The target is a TOD1/MUCI70 glycosyltransferase-like domain-containing protein from Phaeodactylibacter xiamenensis, or possibly one domain of it. Its binding site is a strand, flanked by helices and loops, that pairs with a strand of a 63-residue minibinder.

Target sequence: MQFTGSAILSLFREALRQSPFVLFRHPYRDCIYEEADWCTRHHKDDPVLIQKTVDTIRTQNYPPHQGLAACGLIARQHHHAAVIQFSNAWWHFYQQHSRRDQLSFNYIAWQQQLPFRALPINIYDNPYLSIAPHKNRG

Starting binder: MDLSLVKGFTPIKTKKKKLYTAYYFKNKDGQRRVVIQPDGEDADLEIETFERDGKLFKLKNLN

Predicted structure:
């Protein structure tokens, strides 16, 4: 087995048999609108761009509490047609809106009908990942 | 994922390992992007980590 010996790679291989796009569920919030408020309060992006993002999504009648992905780690079948279609739509939206991918991922996936899977694994607390803080970076 | 996330990124280095290749990128704001492509039968999949809020997630021992 060429891809053996890593628990995270085995996890993704199995999950990618069921969906072409896999990431983790956000551990603390489940709503783009609440995430936007959180990002504004914590200065995560230009508040004008955050509001523009929210306004666009509301105009399309995107309901609250539809889930929220943690976008710090993504596994995907990068040649899959649905993944390519989603990626192009996400890029187009991103050019006009907030740079916080977690404010747009679930909306664009809903709009484009991407069959993604958000695993119920806390990206900050799991056996697969470690976190490297910015201790020695420029 | 290619469009917005690769635009404005500069390659830093490539690490070739036995079972995967890791491509490191950095943008003008100093944010890092790491794209991991497994070799062999899983080569049609791609794993990406992106530095956010001063944190970069690292896969524990790809063994």
């Amino acid at each position: 087995m060429q891809f053996t010996g890593s628990a995270i790679l085995s996890l993704f291989r199995e999950a990618l048999r069921q969906s072409p796009f896999v990431l983790f569920r956000h551990p603390y919030r489940d709503c783009i609108y609440e995430e936007a408020d959180w990002c504004t309060r914590h200065h995560k992006d230009d508040p004008v761009l955050i509001q523009k993002t929210v306004d666009t999504i509301r105009t399309q009648n995107y309901p609250p509490h539809q889930g929220l992905a943690a976008c710090g780690l993504i596994a995907r079948q990068h040649h899959h047609a649905a993944v390519i279609q989603f990626s192009n739509a996400w890029w187009h939206f991103y050019q006009q809106h907030s740079r916080r991918d977690q404010l747009s991922f679930n909306y664009i996936a809903w709009q484009q009908q991407l069959p993604f899977r958000a695993l119920p694994i806390n990206i900050y607390d799991n056996p697969y990942l470690s976190i490297a803080p910015h201790k020695n970076r420029g | 994922m290619d469009l917005s996330l690769v635009k404005g990124f500069t390659p830093i280095k490539t690490k070739k390992k036995k079972l995967y290749t890791a491509y490191y990128f950095k943008n003008k704001d100093g944010q890092r992007r790491v794209v991991i492509q497994p070799d062999g039968e899983d080569a049609d999949l791609e794993i990406e980590t992106f530095e956010r809020d001063g944190k970069l997630f690292k896969l524990k021992n790809l063994n």

All structures here are computed, and each mutation's effect is inferred from a model's assessment of the interface, not measured. Mutated residues always belong to the binder, and the partners they touch belong to the target. Each candidate is built on the current lead, initially the starting binder, and compared with it.

The first candidate changes Asp42 to Asn and Lys58 to Glu. Asp42 forms a salt bridge with Arg13, while Lys58 pairs its backbone with Ser130 and rests on Ala132. The pair is predicted to strengthen binding and is carried forward. Asn42 hydrogen-bonds to Arg13, and Glu58 keeps the old contacts. Neither change clearly explains the gain.

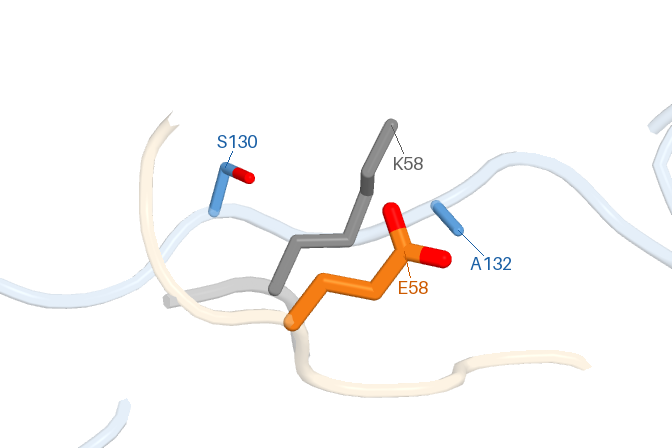
Lys58 to Glu beside Ser130 and Ala132, with the old side chain gray, the new one orange and target residues blue. The close-ups each come from a single predicted structure, whose polar contacts are dashed; the text goes by what most predictions agree on, which may be fewer bonds.

Next come Glu48 to Gln and Lys60 to Met. Glu48 has a backbone bond to Ile74 and a salt bridge to Arg76, and Lys60 lies along the loop from Pro127 to Ser130. Predicted affinity holds steady, so the current lead stays. Both residues keep their backbone bonds. Gln48 loses the salt bridge, but the binder's Asp2 now pairs with Arg76, perhaps compensating.

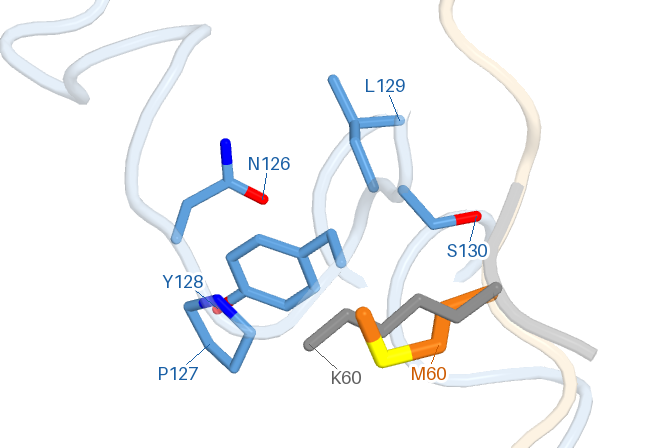
Lys60 to Met beside the target loop from Asn126 to Ser130.

Another candidate changes Glu48 to Ile, again removing the Arg76 salt bridge, and Thr49 to Ile, where threonine touches Leu73. The modelled interface improves, making this the current lead. Ile48 packs against Arg76, Ile49 stays on Leu73, and the binder's Asp2 engages Arg76 and His78. Isoleucine favors strands and offers nonpolar surface, which may help at either position.

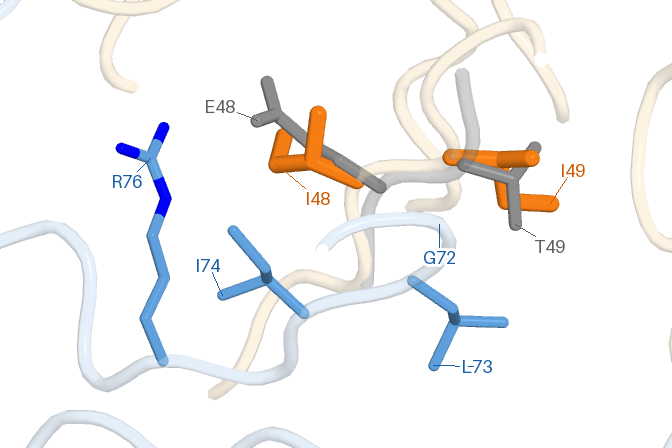
Glu48 to Ile and Thr49 to Ile along target Gly72, Leu73, Ile74 and Arg76.

Now consider Ala43 to Tyr with Phe50 to His. Ala43 only grazes His78, whereas Phe50 bonds to the Gly72 backbone and nestles against Gly72, Ile74, Trp90 and Asp101. This is a poorer predicted binder and is dropped. Tyr43 remains peripheral. His50 keeps the backbone bond and hydrogen-bonds to Asp101 but loses the packing, suggesting that a polar ring suits this largely nonpolar pocket poorly.

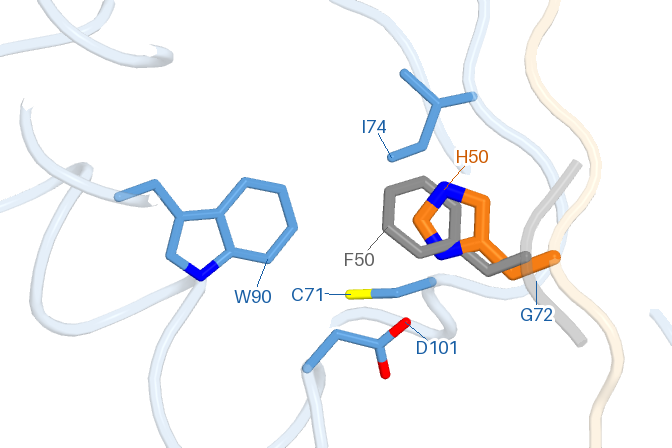
Phe50 to His among Cys71, Gly72, Ile74, Trp90 and Asp101.

Leu45 to Gln is combined with Leu59 to Phe. Leu45 rests on Arg13 and Leu16, and Leu59 brushes Ile8, Leu73, Tyr128 and Leu129. Predicted binding is essentially unchanged, and neither is kept. Gln45 retains only Leu16, while Phe59 packs against Ile8 and Leu129. The effects may be small or may cancel.

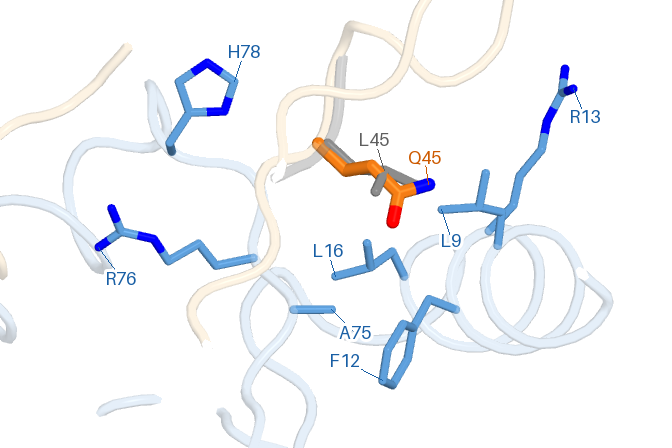
Leu45 to Gln near Phe12, Arg13 and Leu16.

The following candidate changes Pro38 to Arg and Ile47 to Phe. Pro38 touches Leu9, and Ile47 sits among Phe12, Leu73 and Ala75. Predicted affinity decreases, so both are discarded. The new residues keep the same partners, leaving the cause unclear. A charge beside Leu9 or a bulky ring in isoleucine's place could be responsible.

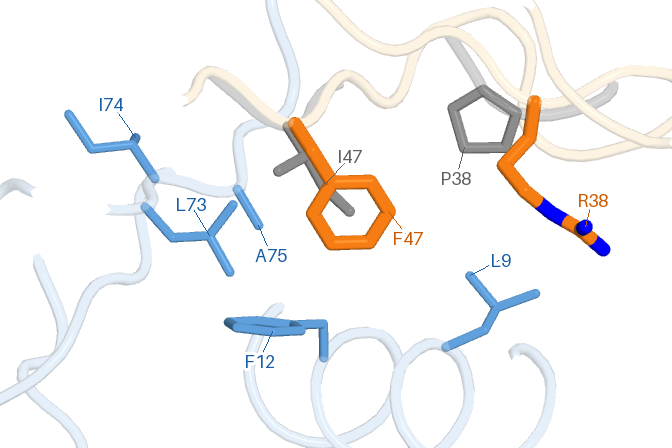
Ile47 to Phe and Pro38 to Arg near Leu9, Phe12, Leu73 and Ala75.

Asp2 to Tyr comes with Phe57 to Leu. Asp2 holds Arg76 and touches His78, while Phe57 spans Gly72, Ile123, Tyr124, Leu129 and Ile131. The modelled interface deteriorates, and the current lead stands. Tyr2 moves to Ile84 and Asn88, and Leu57 reaches only Gly72 and Ile123. The lost salt bridge and the less completely filled hydrophobic patch are both plausible costs.

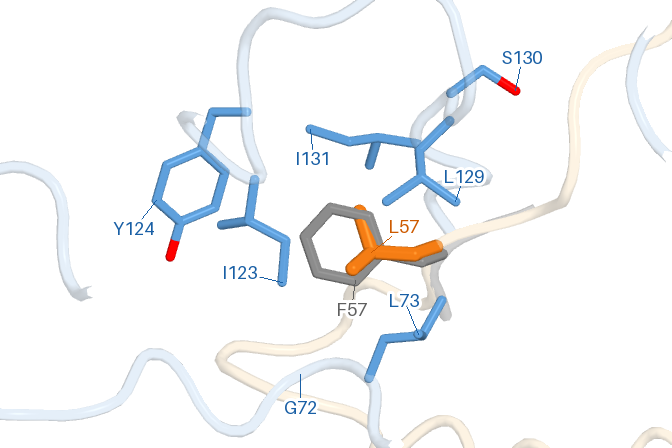
Phe57 to Leu near Gly72, Ile123, Tyr124, Leu129 and Ile131.

A single mutation, Ser4 to Ala, alters a residue that skims Arg76, Ser87, Asn88 and Trp91. It makes no appreciable difference to predicted affinity and is not adopted. Ala4 settles against Ser87, and the serine hydroxyl appears dispensable.

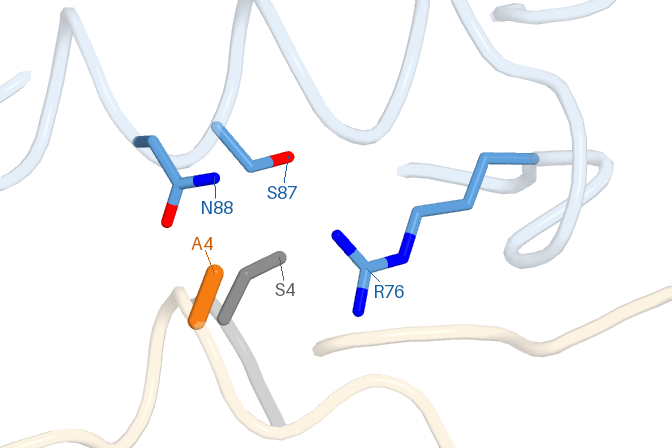
Ser4 to Ala beside Arg76, Ser87 and Asn88.

Asp29 to Trp and Glu41 to Thr remove two acids. Asp29 forms a salt bridge with Arg99, while Glu41 hardly reaches Arg13. The candidate is a comparable predicted binder and is set aside. Trp29 lies against Tyr94 and Arg99, and Thr41 has no stable partner. Aromatic packing may stand in for the charge pair.

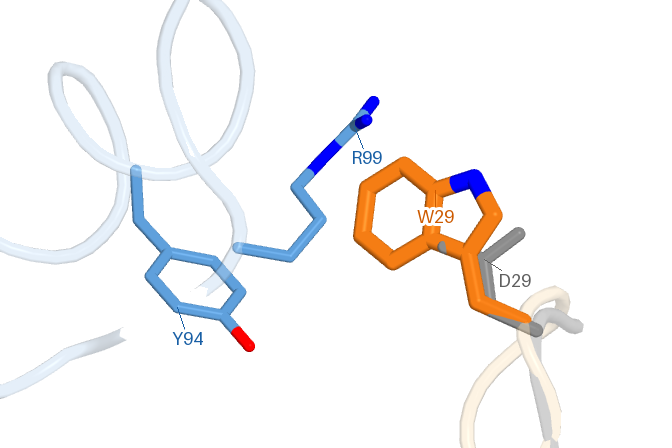
Asp29 to Trp beside Tyr94 and Arg99.

In the next pair, Leu5 to Met and Arg52 to Leu, the original leucine touches Arg76, Ser87 and Trp90. The arginine pairs with Asp101 but lies near the like-charged Arg100. The modelled interface is no better or worse, so the current lead remains. Met5 keeps its partners and Leu52 touches Tyr124. Losing an attraction and a repulsion together may balance out, and the binder's Arg33 also picks up Asp101.

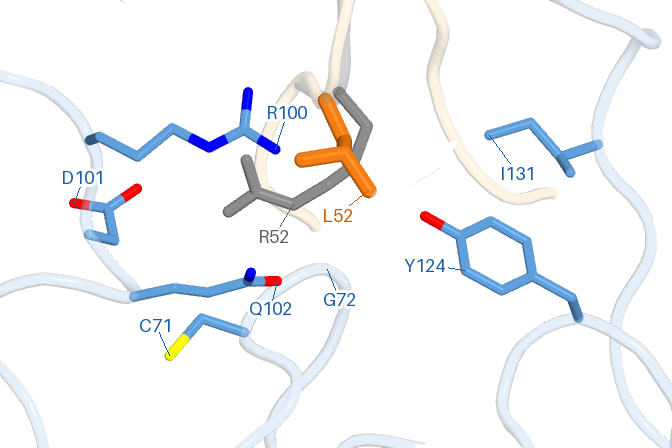
Arg52 to Leu near Arg100, Asp101 and Tyr124.

Pro38 to Leu changes only the proline resting on Leu9. Predicted affinity increases, and this becomes the current lead. Leu38 still touches Leu9, while the binder's Glu46 gains a hydrogen bond to His78 and its Leu59 settles against Leu73 and Leu129. Leucine may offer a better nonpolar fit or let the loop relax. Arginine's poorer showing here, though confounded by a second mutation, is consistent with a preference for hydrophobic contact.

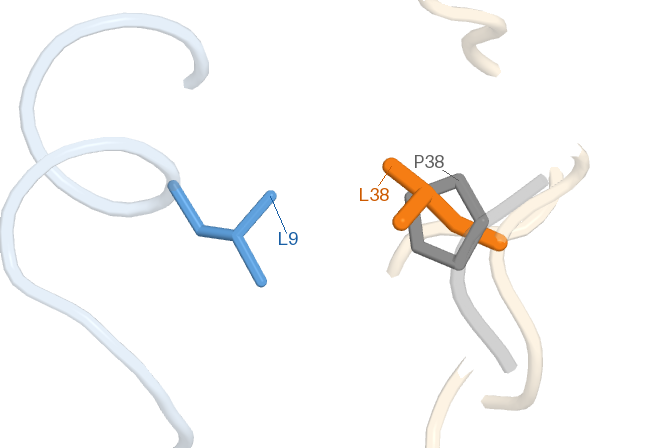
Pro38 to Leu beside Leu9.

Asp29 to Lys reverses the charge facing Arg99, and is paired with Leu59 to Phe, where leucine now contacts Ile8, Leu73 and Leu129. Predicted binding stays level, and neither is retained. Lys29 sits near the like-charged Arg99, and Phe59 keeps leucine's partners. As with tryptophan at 29, the salt bridge seems to matter little.

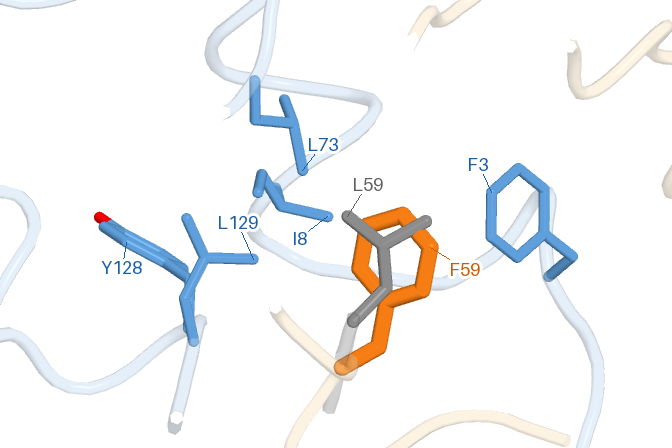
Leu59 to Phe near Ile8, Leu73 and Leu129.

Asp2 to Thr and Phe57 to Lys revisit the acid on Arg76 and the ring on the patch around Ile123 and Tyr124. Together they are predicted to weaken binding and are rejected. Thr2 hydrogen-bonds to Arg76, while Lys57 leaves the patch for Ser130 and Ala132, suggesting a shifted loop. A charged chain probably replaces that ring poorly, but both Phe57 variants also alter Asp2, so the effects cannot be separated.

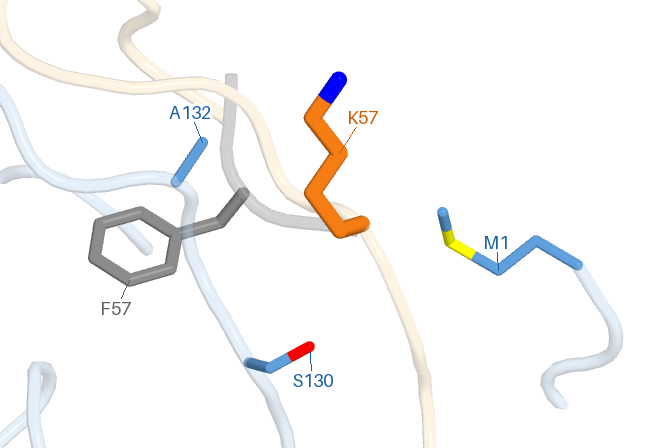
Phe57 to Lys near target Met1, Ser130 and Ala132, with the old binder laid onto the new pose.

Asp53 to Ser, on its own, replaces a residue that forms salt bridges with Lys44 and Arg100 and touches His134. The result is a poorer predicted binder, which is dropped. Ser53 finds no lasting contact, probably because a short, neutral side chain cannot hold this positively charged cluster.

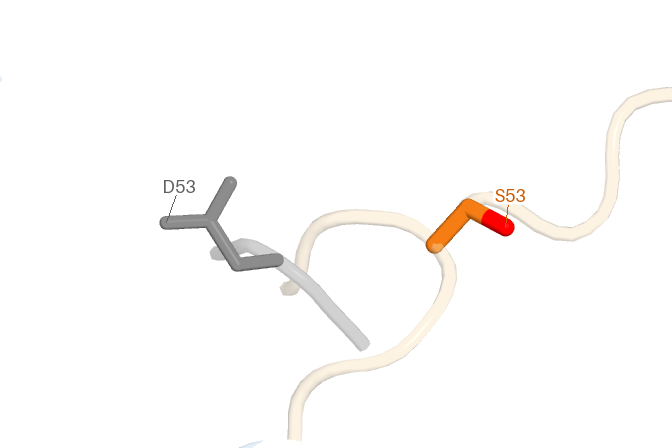
Asp53 to Ser, with the old binder laid onto the new pose and no target residue close enough to draw.

Phe50 to Leu is tried with Lys60 to Arg. Phe50 packs against Ile74, Trp90 and Asp101, and Lys60 against Tyr128, Leu129 and Ser130. Predicted affinity barely moves, leaving the current lead in place. Leu50 loses Trp90 but keeps Ile74 and Asp101, and Arg60 hydrogen-bonds to the Leu129 backbone. Both preserve their backbone pairing and general character, which may suffice.

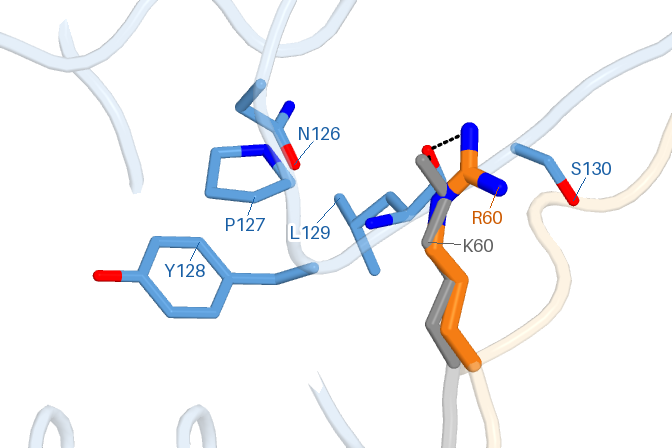
Lys60 to Arg beside the target loop from Asn126 to Ser130.

Gly8 to Ala adds a methyl group where the binder just reaches Trp91, and Arg52 to Gln removes the charge between Asp101 and Arg100. The modelled interface is of similar quality, and the pair is not kept. Ala8 touches Trp91 and Gln52 touches Gly72. Again, position 52 appears not to need its charge.

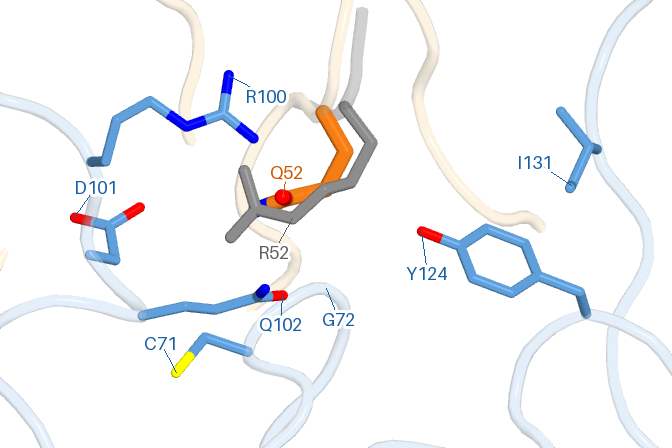
Arg52 to Gln near Gly72, Arg100 and Asp101.

Lys7 to Tyr accompanies Asp53 to Ser. Lys7 hydrogen-bonds to Asn88 and lies on Trp91, while Asp53 holds Lys44 and Arg100. Predicted affinity falls, so the current lead is retained. Tyr7 keeps only Trp91, and Ser53 merely brushes Lys44 and Asn136. Since Ser53 alone already weakens predicted binding, tyrosine need not be at fault.

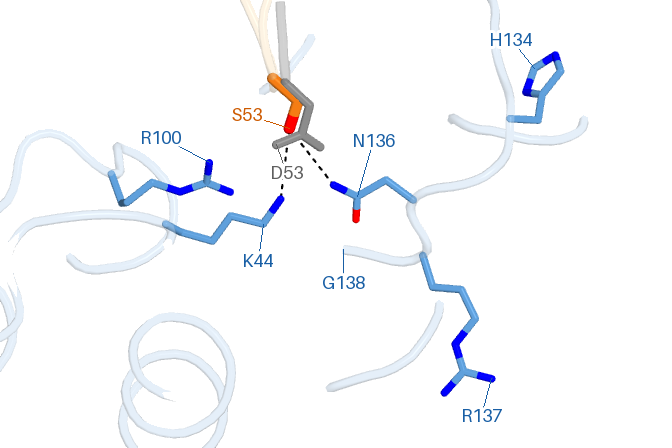
Asp53 to Ser near Lys44, Arg100, His134 and Asn136.

Phe50 to Leu now appears alone, replacing the ring against Ile74, Trp90 and Asp101. It is an equivalent predicted binder and is not adopted. Leu50 keeps the Gly72 backbone bond and packs against Cys71, Ile74 and Asp101. Taken with the histidine variant, this suggests that nonpolar character matters more here than a ring.

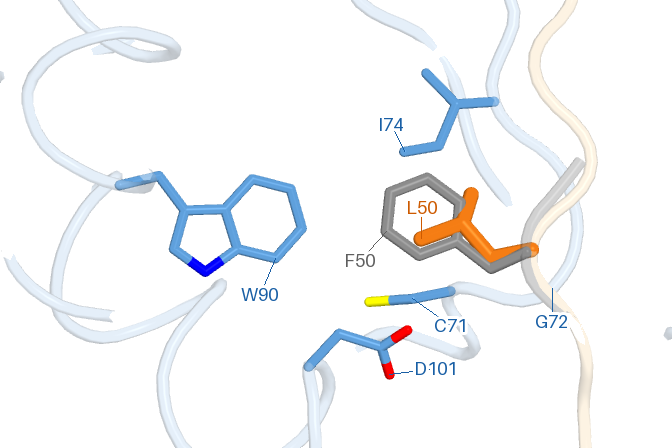
Phe50 to Leu among Cys71, Gly72, Ile74, Trp90 and Asp101.

Leu45 to Tyr is paired with Leu59 to Phe. Leu45 touches just Leu16, and Leu59 touches Ile8, Leu73 and Leu129. The combination is predicted to strengthen binding and becomes the current lead. Tyr45 spreads across Phe12, Leu16, Ala75 and Gln77 and hydrogen-bonds to the Leu9 backbone, while Phe59 keeps the same partners. Tyrosine's broad ring and hydroxyl are the likelier cause, since two earlier candidates with Phe59 showed no gain, but Tyr45 is never tested alone.

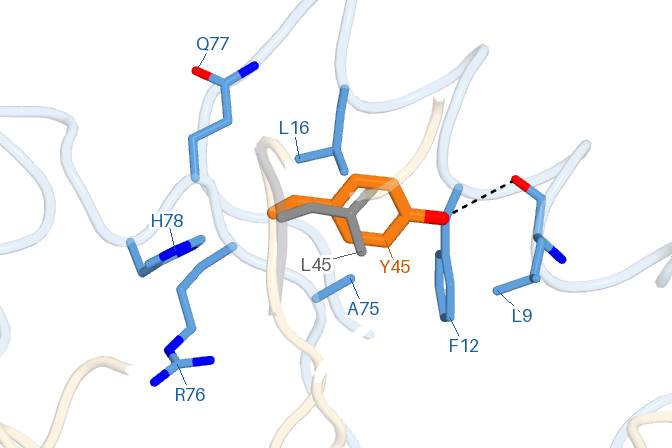
Leu45 to Tyr among Leu9, Phe12, Leu16, Ala75 and Gln77.

This candidate is the best overall, a far better predicted binder than the start, with a confidently modelled interface. It carries Pro38 to Leu, Asp42 to Asn, Leu45 to Tyr, Glu48 to Ile, Thr49 to Ile, Lys58 to Glu and Leu59 to Phe.

Final binder: MDLSLVKGFTPIKTKKKKLYTAYYFKNKDGQRRVVIQLDGENADYEIIIFERDGKLFEFKNLN

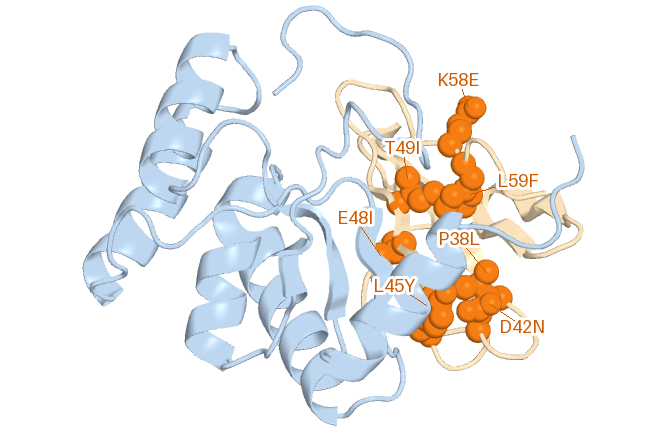
The final complex, with the target pale blue, the binder pale orange and side chains that differ from the start as orange spheres.

The predictions favor a binder that pairs its backbone with two stretches of the target: binder positions 46, 48 and 50 with Arg76, Ile74 and Gly72, and positions 58 and 60 with Ser130 and Tyr128. Around this framework they favor hydrophobic side chains, with leucine at 38, isoleucine at 47 to 49, and phenylalanine or leucine at 50 and 59. Large aromatics appear to suit 45, where tyrosine covers the target's Phe12 and Leu16, and 57, where phenylalanine covers Ile123 and Tyr124.

The clearest charge preference is for an acid at binder position 53, facing the target's Lys44, Arg100 and Arg137. Asp2 opposite Arg76 is also worth keeping, on weaker evidence, while charges at 29, 52 and 60 seem negotiable. The predictions argue against serine at 53 and, less certainly because those mutations come in pairs, against arginine at 38, phenylalanine at 47, histidine at 50, and a smaller or charged residue at 57.